The target is the bacterial SsrA-binding protein, with the sequence: MAQKEIVSNRKALRNYEVIETLEAGIVLTGTEIKSLRDHGGNLGDAYVIVSKGEGWLLNASIAPYRFGNIYNHEERRKRKLLLHRYELRKLEGKIAQKGMTLIPLGMFLSRGYVKVRLGCCRGKKAYDKRRTIIEREKEREVAAAMKRRHH

The starting design is a helical minibinder of 94 residues: NKYLKAAIETLKEIKELLDENPDDLTQELKSEIHFLHHRVMQKYFFADYDDFSEEERENFLKALEKAYEKLEPHKEEYPEILKNLEELIKKVEQ

The site of interest centers on the target's strands Tyr47 to Ser51 and Thr101 to Ile103. Around them lie Tyr16, a helix bearing Glu92 and Ile95, and loops that include Lys52 and Gly99. All structures here are computed rather than measured, and the effect of each mutation is inferred from how a prediction model rates the interface. Each step alters the running best and is compared with it.

The starting design has no reliable pose on the target, so none of its residues can be assigned a contact. Step 1 puts aspartate in place of Phe35, in the binder's second helix. The variant is predicted to bind worse. It trades an aromatic ring for a small charged group, but its pose is also uncertain, so no contact explains the result.

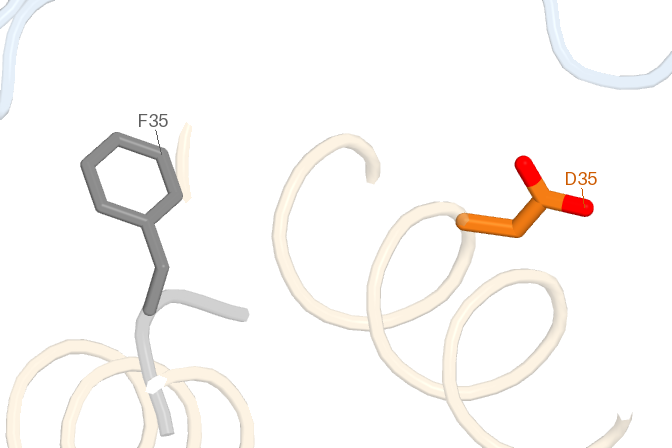
Aspartate in place of Phe35, with the old side chain in gray and the new one in orange; target residues, blue in these close-ups, are too distant to appear here. Each close-up shows one of several predicted models, with close polar atoms joined by dashes; only those that persist from model to model count as bonds in the text.

Step 2 makes four mutations in the same helix: glutamate in place of Gln27, aspartate in place of Ser31, glutamine in place of Arg39 and lysine in place of Phe46. Computed binding goes down. The helix becomes more acidic overall and loses an aromatic group, but with no settled pose the decline cannot be traced to either change.

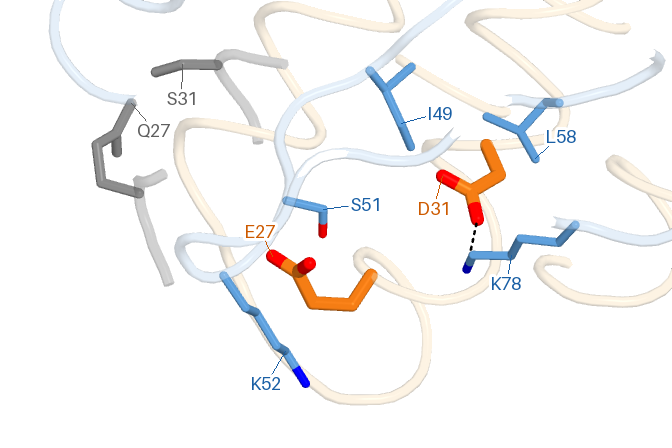
Aspartate in place of Ser31 and glutamate in place of Gln27, with target residues Ile49, Ser51, Lys52, Leu58 and Lys78.

Step 3 tries leucine in place of Phe46 by itself, keeping the position hydrophobic while removing its ring. Predicted affinity decreases, and the model still cannot place the binder with confidence.

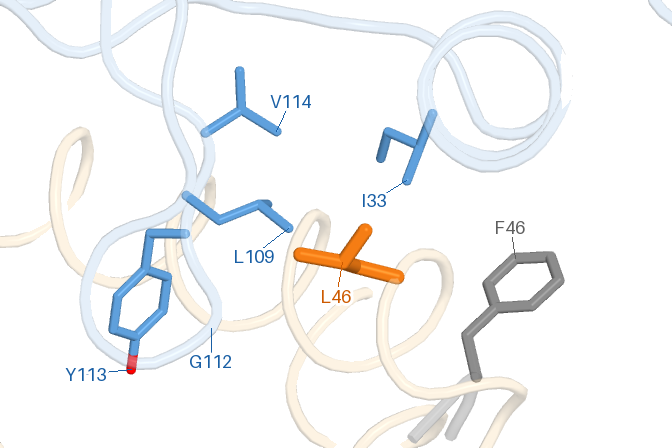
Leucine in place of Phe46, with target residues Ile33, Leu109, Tyr113 and Val114.

Step 4 puts isoleucine in place of Tyr3 in the first helix, phenylalanine in place of Asp24 in a loop, and alanine in place of Leu29 in the second helix. The combination is predicted to diminish binding. Again there is no dependable interface from which to read a cause.

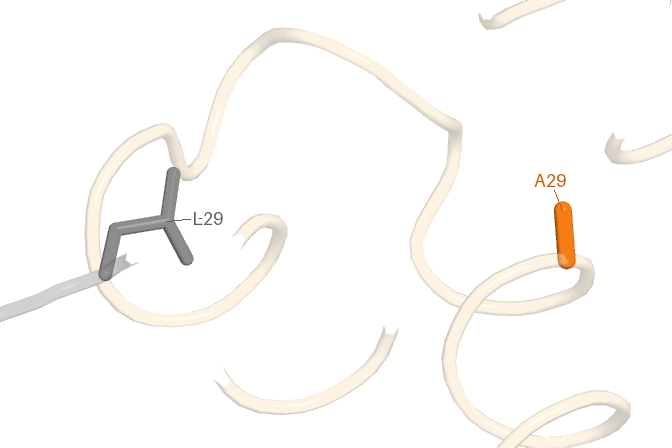
Alanine in place of Leu29, with no target residue near enough to be drawn.

Step 5 replaces four polar residues with more hydrophobic ones: alanine in place of Glu13, leucine in place of Asp24, methionine in place of Ser31 and tryptophan in place of His38. This variant is predicted to bind worse. The extra nonpolar surface does not give it a definite position on the target.

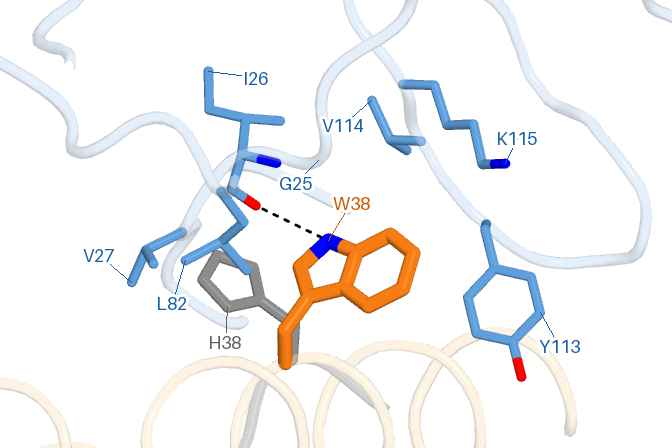
Tryptophan in place of His38, with target residues including Ile26, Val27, Leu82 and Tyr113.

Step 6 is conservative, with isoleucine in place of Leu17, tyrosine in place of Phe35 and lysine in place of Arg39. Computed binding falls. Each side chain keeps its general character, and the pose stays unresolved.

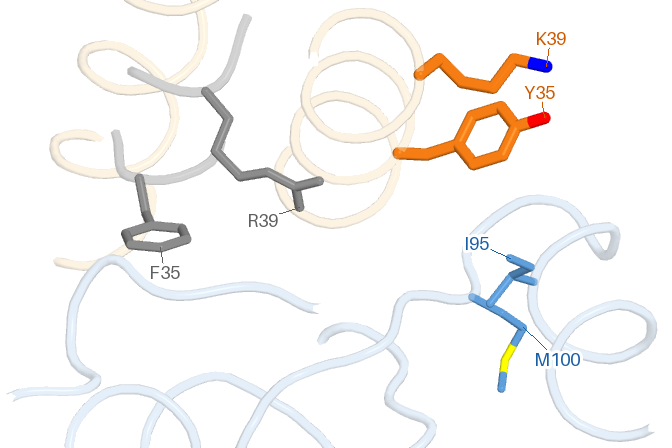
Tyrosine in place of Phe35 and lysine in place of Arg39, with target residues Ile95 and Met100.

Step 7 puts tryptophan in place of Glu16 in the binder's first helix. Predicted affinity decreases, and the large ring finds no reliable partner. None of the variants so far is kept, so the starting design remains the running best.

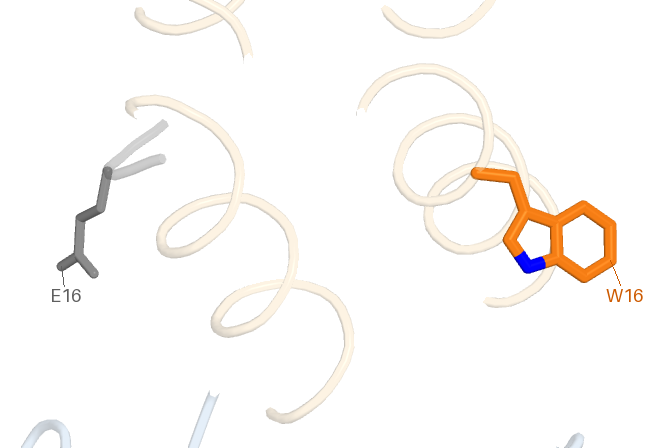
Tryptophan in place of Glu16, with no target residue in drawing range.

Step 8 exchanges four hydrophobic residues of the binder: valine in place of Leu29, leucine in place of Phe46, leucine in place of Phe60 and isoleucine in place of Val92. Together they are predicted to boost binding, and all four are carried forward.

The binder now has a defined pose, with its second helix against the site. Its Leu46 rests on the target's Val50, Glu92 and Ile95, a reasonable setting for an aliphatic side chain. The other three new residues make no consistent contact with the target and may act through the packing of the binder's own helices. Leu46 alone lowered computed binding in step 3, so the gain can be credited only to the set.

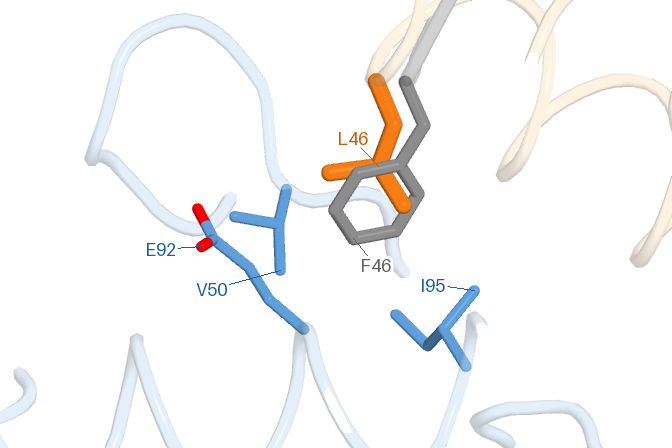
Leucine in place of Phe46, with target residues Val50, Glu92 and Ile95.

Step 9 puts threonine in place of the binder's Gln42, which hydrogen-bonds to the backbone of the target's Val48 and Leu102 and also lies against Leu102. Computed binding drops sharply, and the pose becomes uncertain again. A glutamine amide can both donate and accept hydrogen bonds at the end of a long side chain. Threonine is probably too short to bridge the two target strands in the same way. Gln42 is retained.

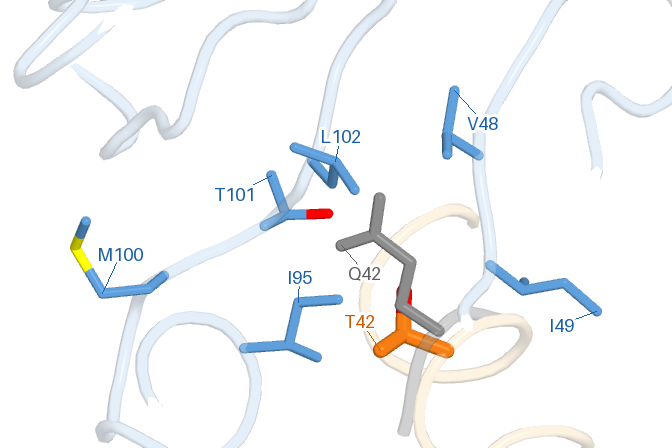
Threonine in place of Gln42, with target residues including Val48, Ile95, Thr101 and Leu102.

Step 10 returns to aspartate in place of Phe35. In the running best, this phenylalanine touches the target's Tyr16, Gly99, Thr101, Cys121, Arg122 and Gly123, and its backbone hydrogen-bonds to Tyr16. The variant is predicted to bind far better and becomes the running best.

Asp35 hydrogen-bonds to the target's Tyr16 and Thr101 while still lying against Tyr16. Both partners carry hydroxyl groups, which suit a carboxylate, and this pairing plausibly outweighs the broader contact of the ring. The gain comes even though the binder's Glu20 loses a salt bridge to the target's Arg136, and its Ser31 loses hydrogen bonds to the target's Asn15 and Tyr16. The same mutation lowered predicted affinity in step 1, which suggests that it helps only once the rest of the binder holds the helix in position.

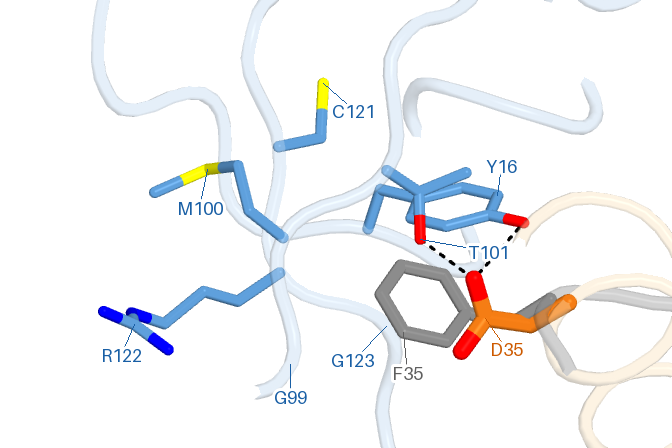
Aspartate in place of Phe35, with target residues including Tyr16, Gly99, Thr101 and Cys121 to Gly123.

Step 11 puts glutamate in place of Gln27, lysine in place of Glu72 and isoleucine in place of Leu88, in the binder's second, third and fourth helices. None of the old residues touches the target consistently. Predicted affinity increases, and the three mutations are kept. The new residues make no lasting contact either, and the binder's Lys43 stops packing against the target's Ile95. The contacts therefore do not explain the gain, and no single mutation can claim it.

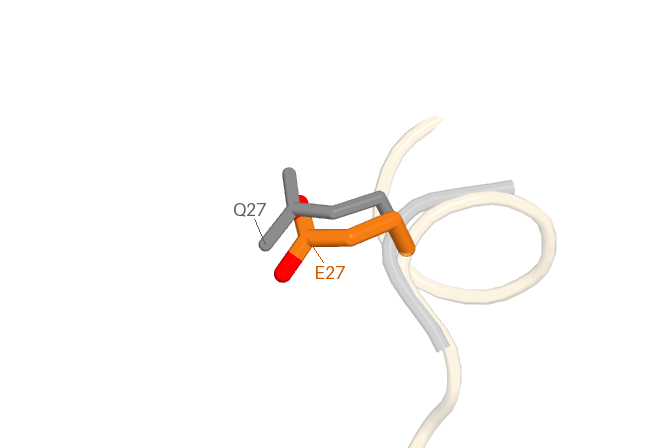
Glutamate in place of Gln27, with no target residue close enough to show.

Step 12 tries leucine in place of the binder's Phe45, whose ring lies over the target's Ile49 and Ser51. Computed binding goes down steeply, so the mutation is not kept. Leu45 reaches Ile49 but not Ser51, and the salt bridge from the binder's Asp48 to the target's Lys52 disappears. A contact gained between the binder's Leu46 and the target's Val50 does not compensate. The broad, flat ring probably covers this strand better than a branched side chain does.

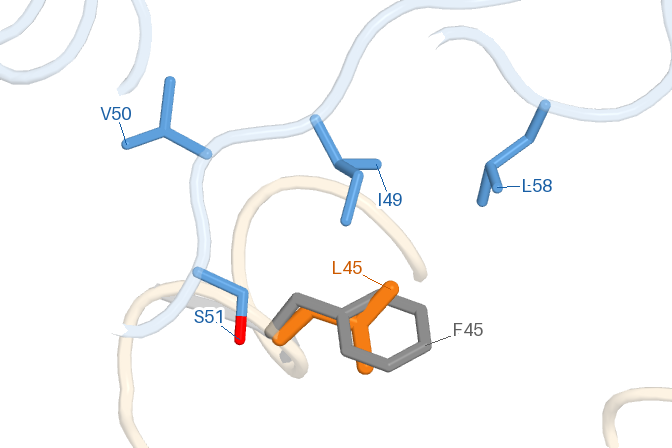
Leucine in place of Phe45, with target residues Ile49, Val50, Ser51 and Leu58.

Step 13 combines leucine in place of Glu28, glutamine in place of Glu32, glutamate in place of His38 and arginine in place of Glu80. Of these binder residues, His38 sits against the target's Tyr47 and Thr101. Glu32 only grazes the target's Lys125 and Ala126, Glu80 brushes its Asn59, and Glu28 has no regular partner. The variant is predicted to bind much worse, has no reliable pose, and is set aside. Losing the histidine ring beside Tyr47 is a plausible cause, since it made the most substantial contact, but the four mutations cannot be separated.

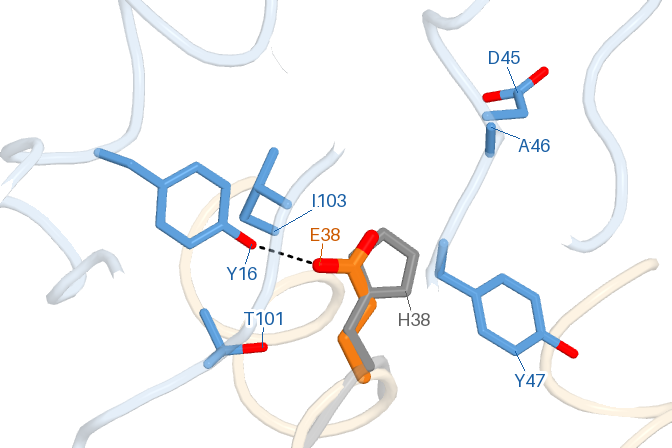
Glutamate in place of His38, with target residues including Tyr16, Asp45, Tyr47 and Thr101.

Step 14 puts tyrosine in place of Phe45, the ring over the target's Ile49 and Ser51. Predicted affinity is essentially unchanged, and the running best keeps phenylalanine. Tyr45 covers the same two residues. The ring appears to do the work, while the added hydroxyl is tolerated without evident benefit.

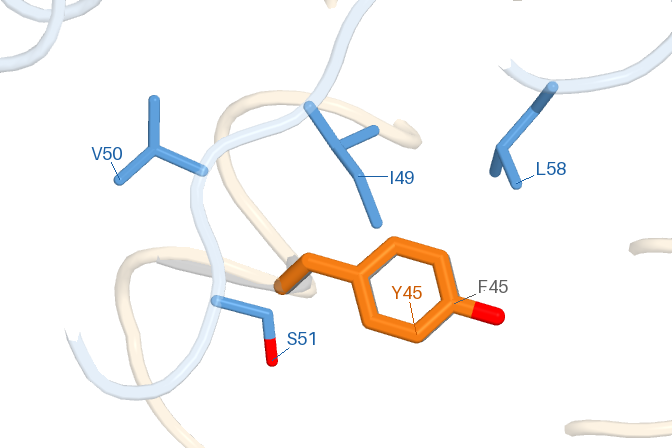
Tyrosine in place of Phe45, with the target's Ile49 to Ser51 and Leu58.

Step 15 tests isoleucine in place of Phe45 over the same patch. This mutation is predicted to diminish binding greatly and is not kept. Ile45 still touches the target's Ile49 and Ser51, but the binder's Asp50 loses its salt bridge to the target's Lys52, and its Asn84 loses a hydrogen bond to the target's Tyr47. Hydrophobicity alone thus seems insufficient. Both aliphatic replacements cost polar contacts elsewhere and tyrosine does not, so an aromatic ring may help set how the binder sits on the strand.

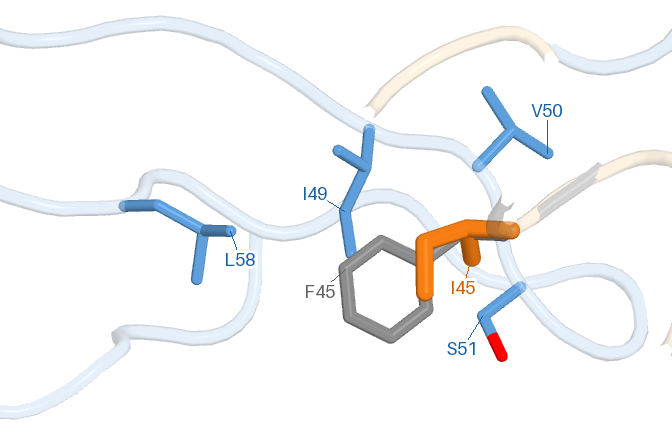
Isoleucine in place of Phe45, with target residues Ile49, Val50, Ser51 and Leu58.

Step 16 puts aspartate in place of Lys15, tyrosine in place of Gln42 and glutamate in place of Lys66. Neither binder lysine has a steady contact with the target. Gln42 bonds to the backbone of the target's Val48 and Leu102 and now rests against both Ile95 and Leu102. Computed binding falls sharply, and the defined pose is lost. As in step 9, the glutamine amide is gone, and a bulky tyrosine is unlikely to reproduce its bonds. The two charge reversals may also contribute.

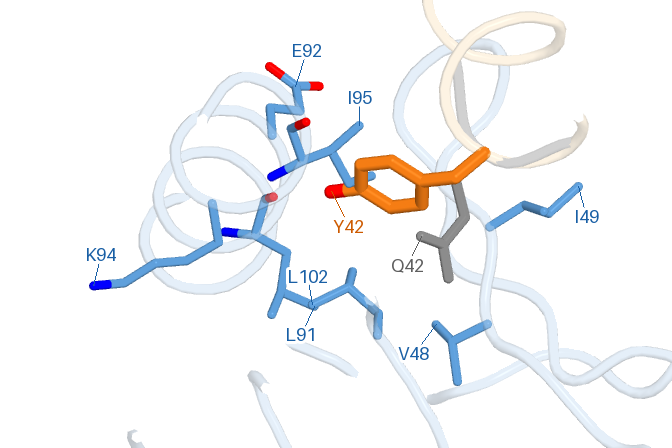
Tyrosine in place of Gln42, with target residues including Val48, Glu92, Ile95 and Leu102.

The best design overall is the one from step 11, which accumulates the mutations of steps 8, 10 and 11. It has a confidently modelled interface and is predicted to bind far better than the start. Its sequence is: NKYLKAAIETLKEIKELLDENPDDLTEEVKSEIHDLHHRVMQKYFLADYDDFSEEERENLLKALEKAYEKLKPHKEEYPEILKNLEEIIKKIEQ

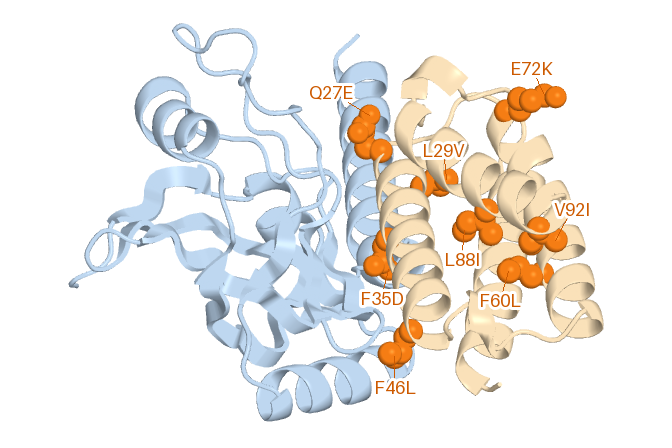
The final complex, with the target in pale blue, the binder in pale orange and the side chains that differ from the start as orange spheres.

For this target, the predictions favor a binder that lays one helix across the strands around the target's Val48 and Leu102. Three binder positions have the clearest support. Position 42 calls for glutamine, whose amide reaches the backbone of both strands. Position 45 calls for an aromatic ring, phenylalanine or tyrosine, over the target's Ile49 and Ser51. Position 35 favors aspartate over phenylalanine for bonding to the target's Tyr16 and Thr101, provided the helix is already seated.

The supporting contacts are less directly tested. The binder's Leu46 meets the target's Glu92 and Ile95, and its His37, His38 and Met41 gather at the target's Tyr47, to which the binder's Asn84 hydrogen-bonds. The binder's Arg39 lies along the target's Gly99 to Thr101, its Lys43 bonds to the backbone of Ile95, and its Tyr3 touches Ala96. Two acidic residues in a binder loop, Asp48 and Asp50, pair with the target's Lys52.

The predictions argue against replacing Gln42, against leucine or isoleucine at position 45 and, more tentatively, against an acid at position 38. They also caution against judging a mutation before the binder has a defined pose, because the same side chain can lower computed binding in one background and raise it in another.